A tyrosine on a β-strand stood out at this binding site, the lone aromatic among mostly small or polar side chains. The target was a fibronectin type-III domain-containing protein from an unclassified Paenibacillus, possibly just one domain of it, and the binder was a 92-residue minibinder. All structures and binding effects here were computed rather than measured, and could be mistaken.

Target sequence: MSINSATTAAIALRWTTVTGATGYDLEIDGTVVAVSGVAYTKSGLAPNTEHTFRIRAKNASGAGAWSEIIAGMTQLTTPVLKGTSDRTNVILTWDAAMGASSYEIEADGQIVATVSDTTFIHSDLLPSSLHKYRIRAFNDQNTSAWSSVLSMRTLN

Starting binder: MYSPNEPILVAKIDGYYIYAIFPEGEKEFVVFLAEKKDNGDYVSKELDLKVDVEDKDAIEKLEAFAEEKLKEIDPDAKVNFLPGNFLDEIDN

The binder's fourth strand paired with the target through backbone hydrogen bonds, Tyr42 with target Thr41 and Ser44 with target Val38 and Ala39. Binder Asp41 and Val43 lay against that tyrosine, target Tyr40. Each variant was built on the current lead, the best design up to that point, and compared with it.

Modeling suggested that, upon changing Leu87 to Phe, the binder lost affinity for the target. From the binder's second helix, the leucine had rested on target Ser5, Ala6, Thr7, Ala12 and Thr41. The variant had no reliable placement, perhaps because a rigid ring fitted these small residues less well.

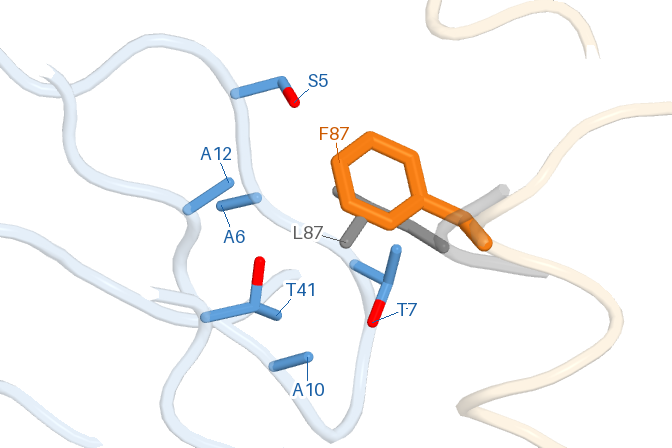
Leu87 to Phe near target Ser5, Thr7, Ala12 and Thr41, with the old side chain gray, the new one orange and target residues blue. In every panel, a dashed line is a polar contact in that particular model; the text counts only contacts that most of the models share.

The neighboring Phe86 was changed to Gln, and the predicted outcome was a steep decline in binding. The phenylalanine had only grazed target Thr41, yet the variant could not be positioned with confidence. The ring may have mattered more for holding the helix against the binder's own core.

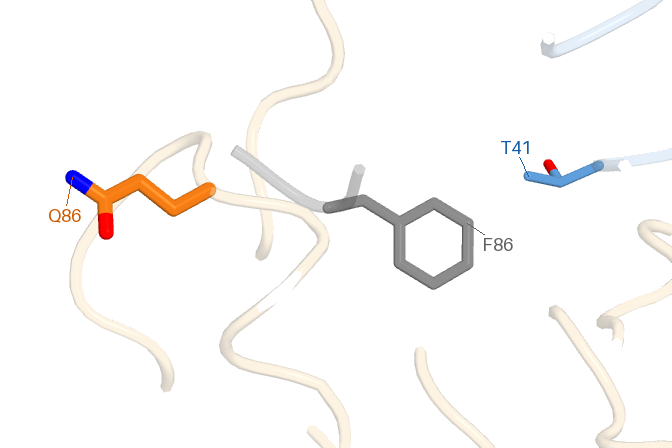
Phe86 to Gln near target Thr41, with the variant laid onto the earlier design's pose.

In the Val43 to Ala variant, the binder's hold on the target was predicted to be stronger. Valine had touched target Val35 and Tyr40, whereas alanine kept only Tyr40. Elsewhere, binder Phe32 gained contact with target Ala39, and binder Ile90 left target Thr41. A smaller side chain may have let the paired strands settle more comfortably. This variant became the current lead.

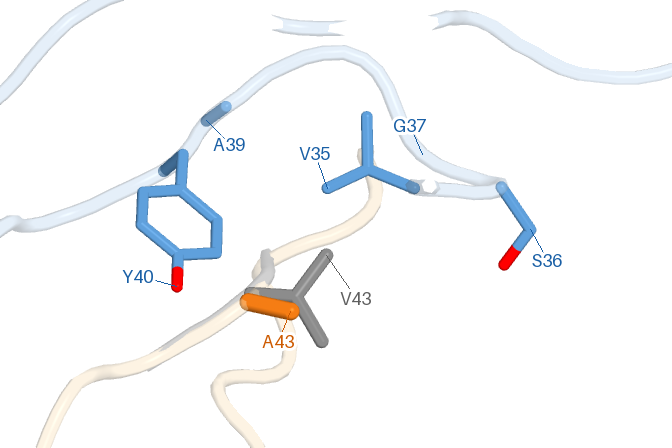
Val43 to Ala beside target Val35 and Tyr40.

The modeled interaction between the target and the Ala43 to Phe variant suffered badly. Alanine had sat against target Tyr40, but phenylalanine yielded no trustworthy complex. Aromatic rings can stack favorably, though here there was probably too little room.

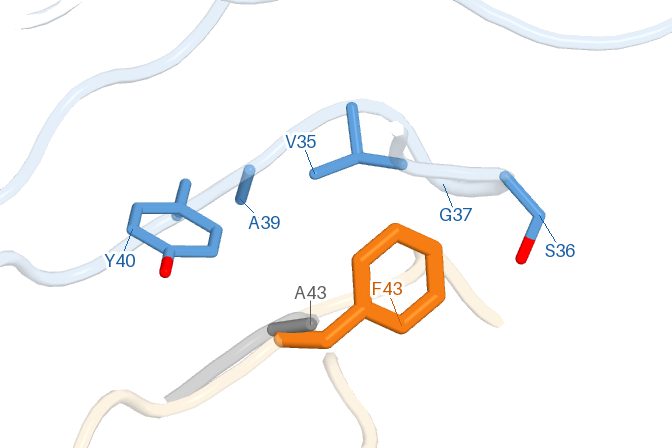
Ala43 to Phe near target Val35 and Tyr40, with the variant superimposed on the earlier design's pose.

Modeling suggested that, upon changing Tyr42 to Leu, the binder lost much of its affinity. The binding mode became uncertain, although leucine could in principle have made the same backbone hydrogen bonding with target Thr41. The contacts did not explain the loss; the ring may have supported the binder's strand.

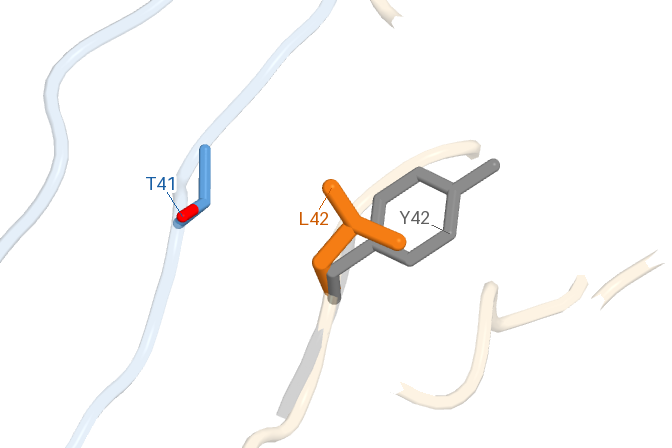
Tyr42 to Leu opposite target Thr41.

Changing Ile21 to Phe, in the binder's second strand, brought a predicted decline. Isoleucine had brushed target Asn4 and Arg14, and phenylalanine packed against Arg14, while binder Leu87 lost touch with target Ala6. A ring can pair well with arginine, but a new contact did not guarantee a better interface.

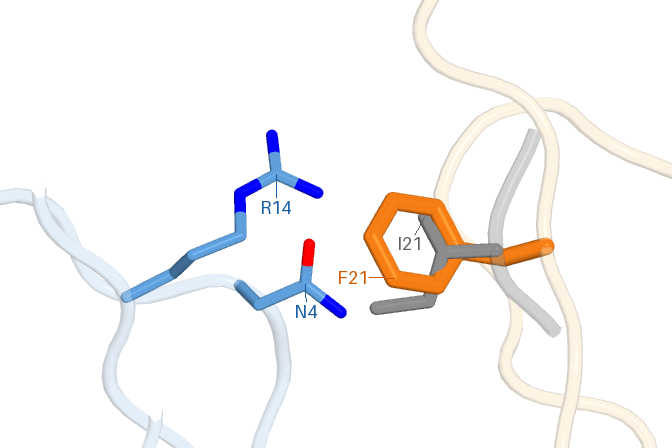
Ile21 to Phe near target Asn4 and Arg14.

In the Ser44 to Leu variant, the binder's computed hold was far weaker. Serine had lain against target Ala39 amid the strand pairing, and leucine left no dependable binding mode. Its bulk plausibly kept the backbones apart.

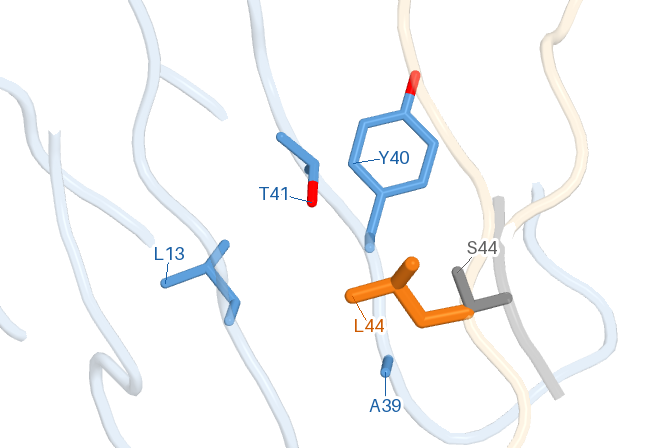
Ser44 to Leu among target Leu13, Ala39, Tyr40 and Thr41.

The predicted interaction with the Ser44 to Thr variant suffered severely. Threonine retains serine's hydroxyl and usually favors strands, yet this complex was also unresolved. Even one added methyl group, branching close to the backbone, seemed too much beside target Ala39.

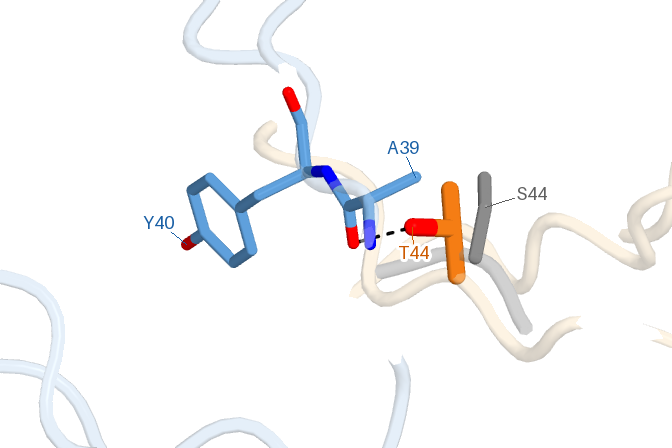
Ser44 to Thr beside target Ala39 and Tyr40.

Modeling suggested that, upon changing Lys45 to Arg, the binder roughly retained its affinity. Lysine had skimmed target Gly37 and Val38, and arginine skimmed only Gly37, while binder Asp41 lost a hydrogen bond to target Ser43. Swapping positive side chains at the fringe apparently mattered little, and the lead kept Lys45.

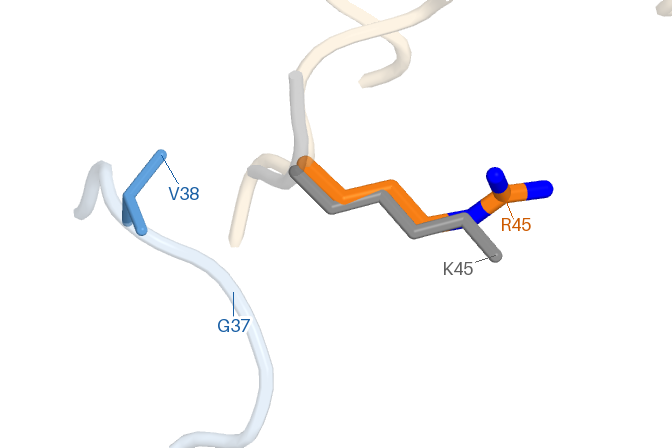
Lys45 to Arg near target Gly37 and Val38.

Ser44 was changed to Ala, and the predicted outcome was an improvement. Alanine preserved the backbone bonds to target Val38 and Ala39 and the packing against Ala39, although binder Asp41 again lost a hydrogen bond to target Ser43. A methyl group probably suited this tight spot better than a hydroxyl, which is costly to bury without a partner. Ala44 joined Ala43 in the current lead.

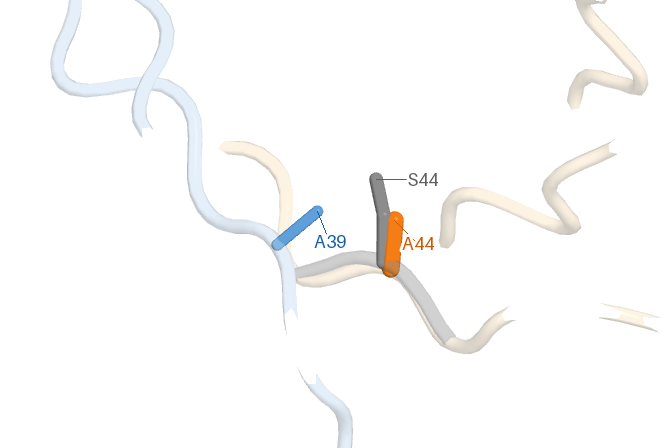
Ser44 to Ala against target Ala39.

In the Ala43 to Trp variant, the binder's hold was predicted to be much weaker. Alanine's contact with target Tyr40 gave way to an ill-defined complex. Together with valine and phenylalanine, tryptophan pointed to a tight size limit here.

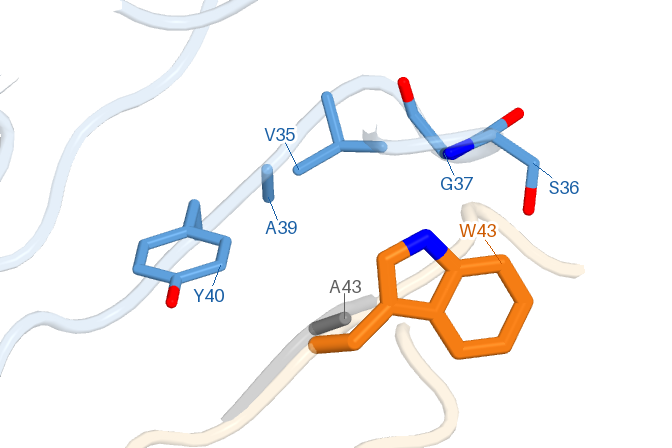
Ala43 to Trp near target Val35 and Tyr40.

The computed interaction with the Ala11 to Val variant suffered greatly. This alanine, in the binder's first strand, had made no steady target contact, yet valine prevented a convincing placement. The interface offered no explanation, though crowding within the binder was possible.

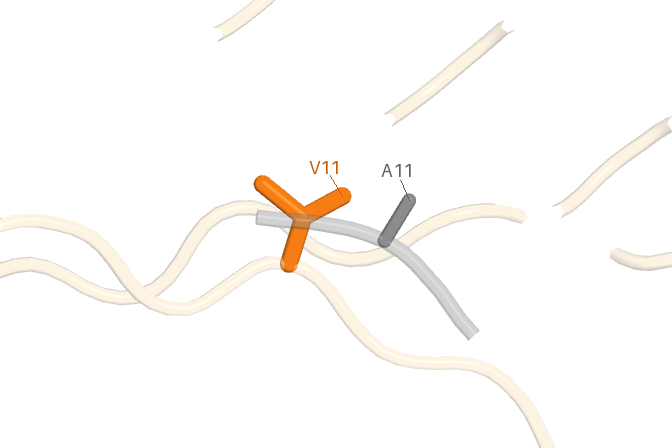
Ala11 to Val, with no target residue close enough to be drawn.

Modeling suggested that, upon changing Ala44 to Arg, the binder lost a great deal of affinity. The close fit against target Ala39 was replaced by an uncertain arrangement. A long, charged side chain presumably could not be housed where even threonine had seemed too large.

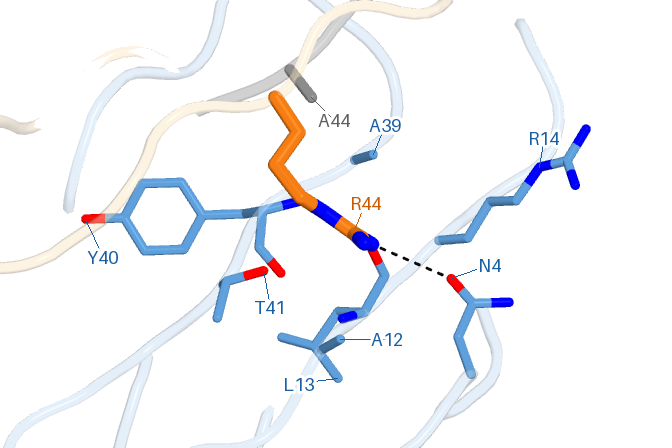
Ala44 to Arg near target Ala12, Arg14, Ala39 and Thr41.

Changing Phe32 to Tyr, in the binder's third strand, gave a predicted improvement. Both rings lay against target Ala39, and the hydroxyl formed no evident bond to the target, so the contacts left the gain unexplained. Tyr32 was carried into the current lead.

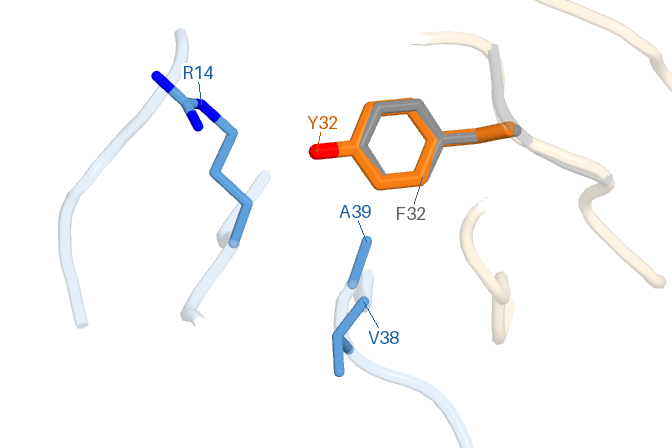
Phe32 to Tyr near target Arg14, Val38 and Ala39.

In the Asp88 to Thr variant, the binder's modeled hold was essentially unchanged. Neither side chain touched the target consistently from this position on the second helix, so the charge seemed unimportant. The lead kept Asp88.

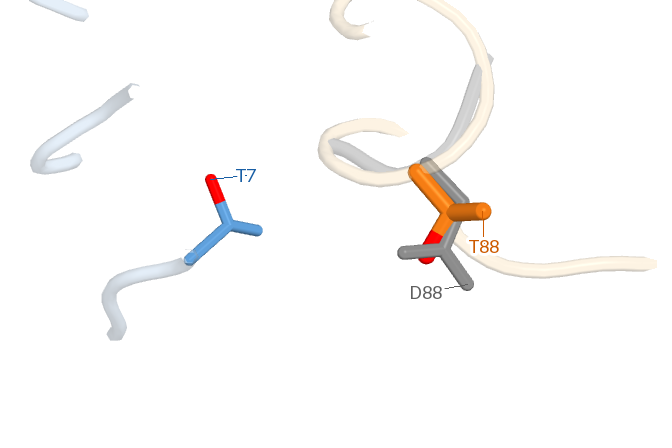
Asp88 to Thr, with target Thr7 nearby.

The predicted interaction benefited in a variant combining Pro7 to Met, Ile21 to Leu and Asp91 to Gln. The binder's loop proline had only grazed target Asn4 and Ser5, whereas methionine packed against Asn4 and Ala12. Leucine turned a glancing contact with target Arg14 into packing. Glutamine gave up aspartate's hydrogen bond and packing with target Thr7 and merely brushed Thr8, while binder Leu87 lost target Ala6. The added nonpolar packing may have outweighed these losses, but no single substitution could be credited. All three entered the current lead.

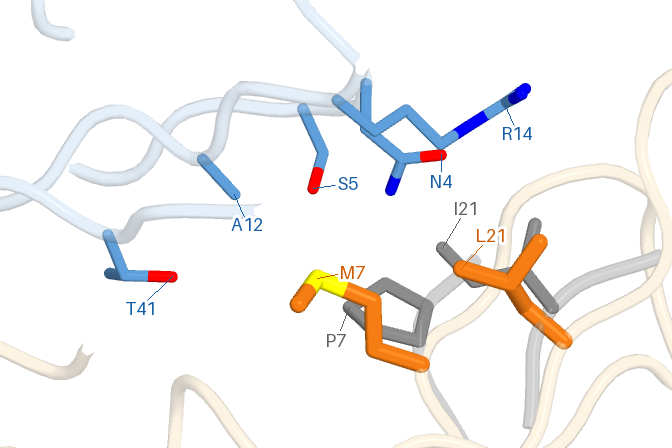
Pro7 to Met and Ile21 to Leu near target Asn4, Ser5, Ala12 and Arg14.

Modeling suggested that, upon changing Tyr32 to Lys, the binder's affinity fell sharply. Tyrosine had covered target Ala39, and with lysine no credible complex emerged. Lysine lacked the flat surface shared by phenylalanine and tyrosine, and may also have been repelled by target Arg14.

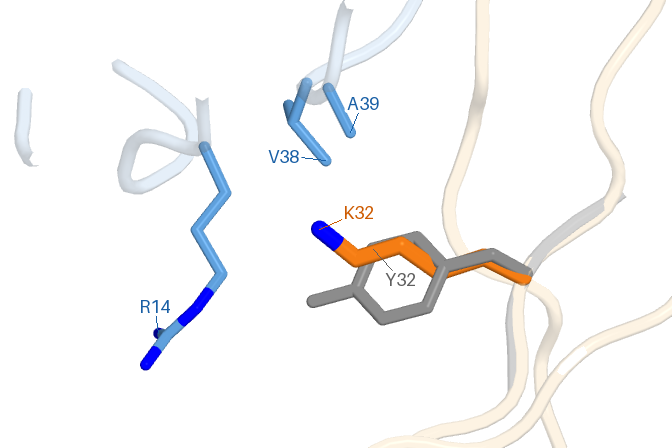
Tyr32 to Lys near target Arg14, Val38 and Ala39, with the variant overlaid on the earlier design's pose.

Ala44 was changed to Leu, and the computed outcome was a large decline. Alanine had fitted against target Ala39, while leucine again left the pose in doubt. Nonpolar character evidently could not make up for excess size.

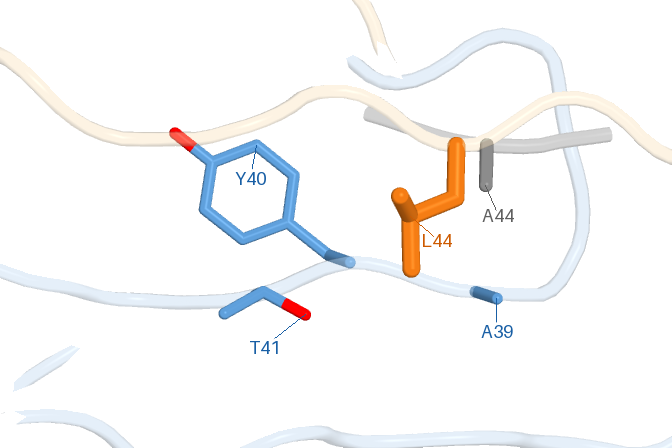
Ala44 to Leu beside target Ala39, Tyr40 and Thr41.

The best design overall carried Pro7 to Met, Ile21 to Leu, Phe32 to Tyr, Val43 to Ala, Ser44 to Ala and Asp91 to Gln. It was predicted to bind far better than the starting design, with a confidently modeled interface.

Final binder: MYSPNEMILVAKIDGYYIYALFPEGEKEFVVYLAEKKDNGDYAAKELDLKVDVEDKDAIEKLEAFAEEKLKEIDPDAKVNFLPGNFLDEIQN

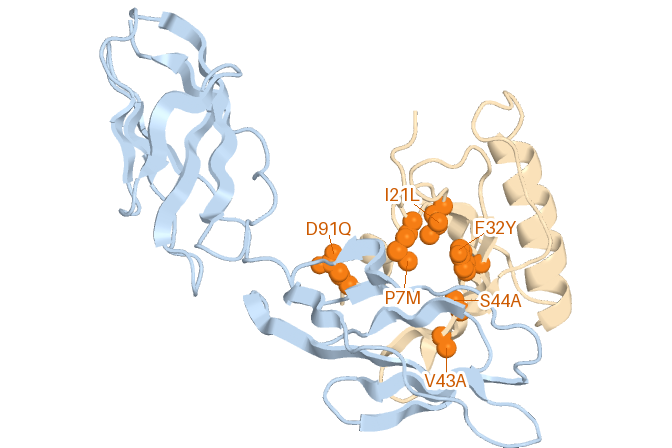
The whole final complex, with the target pale blue, the binder pale orange and side chains that differ from the start as orange spheres.

The predictions favored a binder that paired a strand closely with the target's Val38 to Ser43 stretch, with alanine at binder positions 43 and 44, against target Tyr40 and Ala39. Binder Asp41 accompanied this pairing throughout the leads, hydrogen bonding to target Tyr40 and forming a salt bridge with target Lys42, although it was never varied. Around the strand, the models preferred an aromatic at binder position 32, best as tyrosine, and leucine at 87 over target Ser5, Thr7 and Ala12. Binder Met7 and Leu21 covered target Asn4, Ala12 and Arg14, but were supported only as a set with Gln91.

The substitutions to avoid, by these predictions, were larger or branched side chains at binder positions 43 and 44, phenylalanine at 21 or 87, and lysine at 32. Binder Ala11, Tyr42 and Phe86 were best left alone, even though their side chains made little or no contact with the target.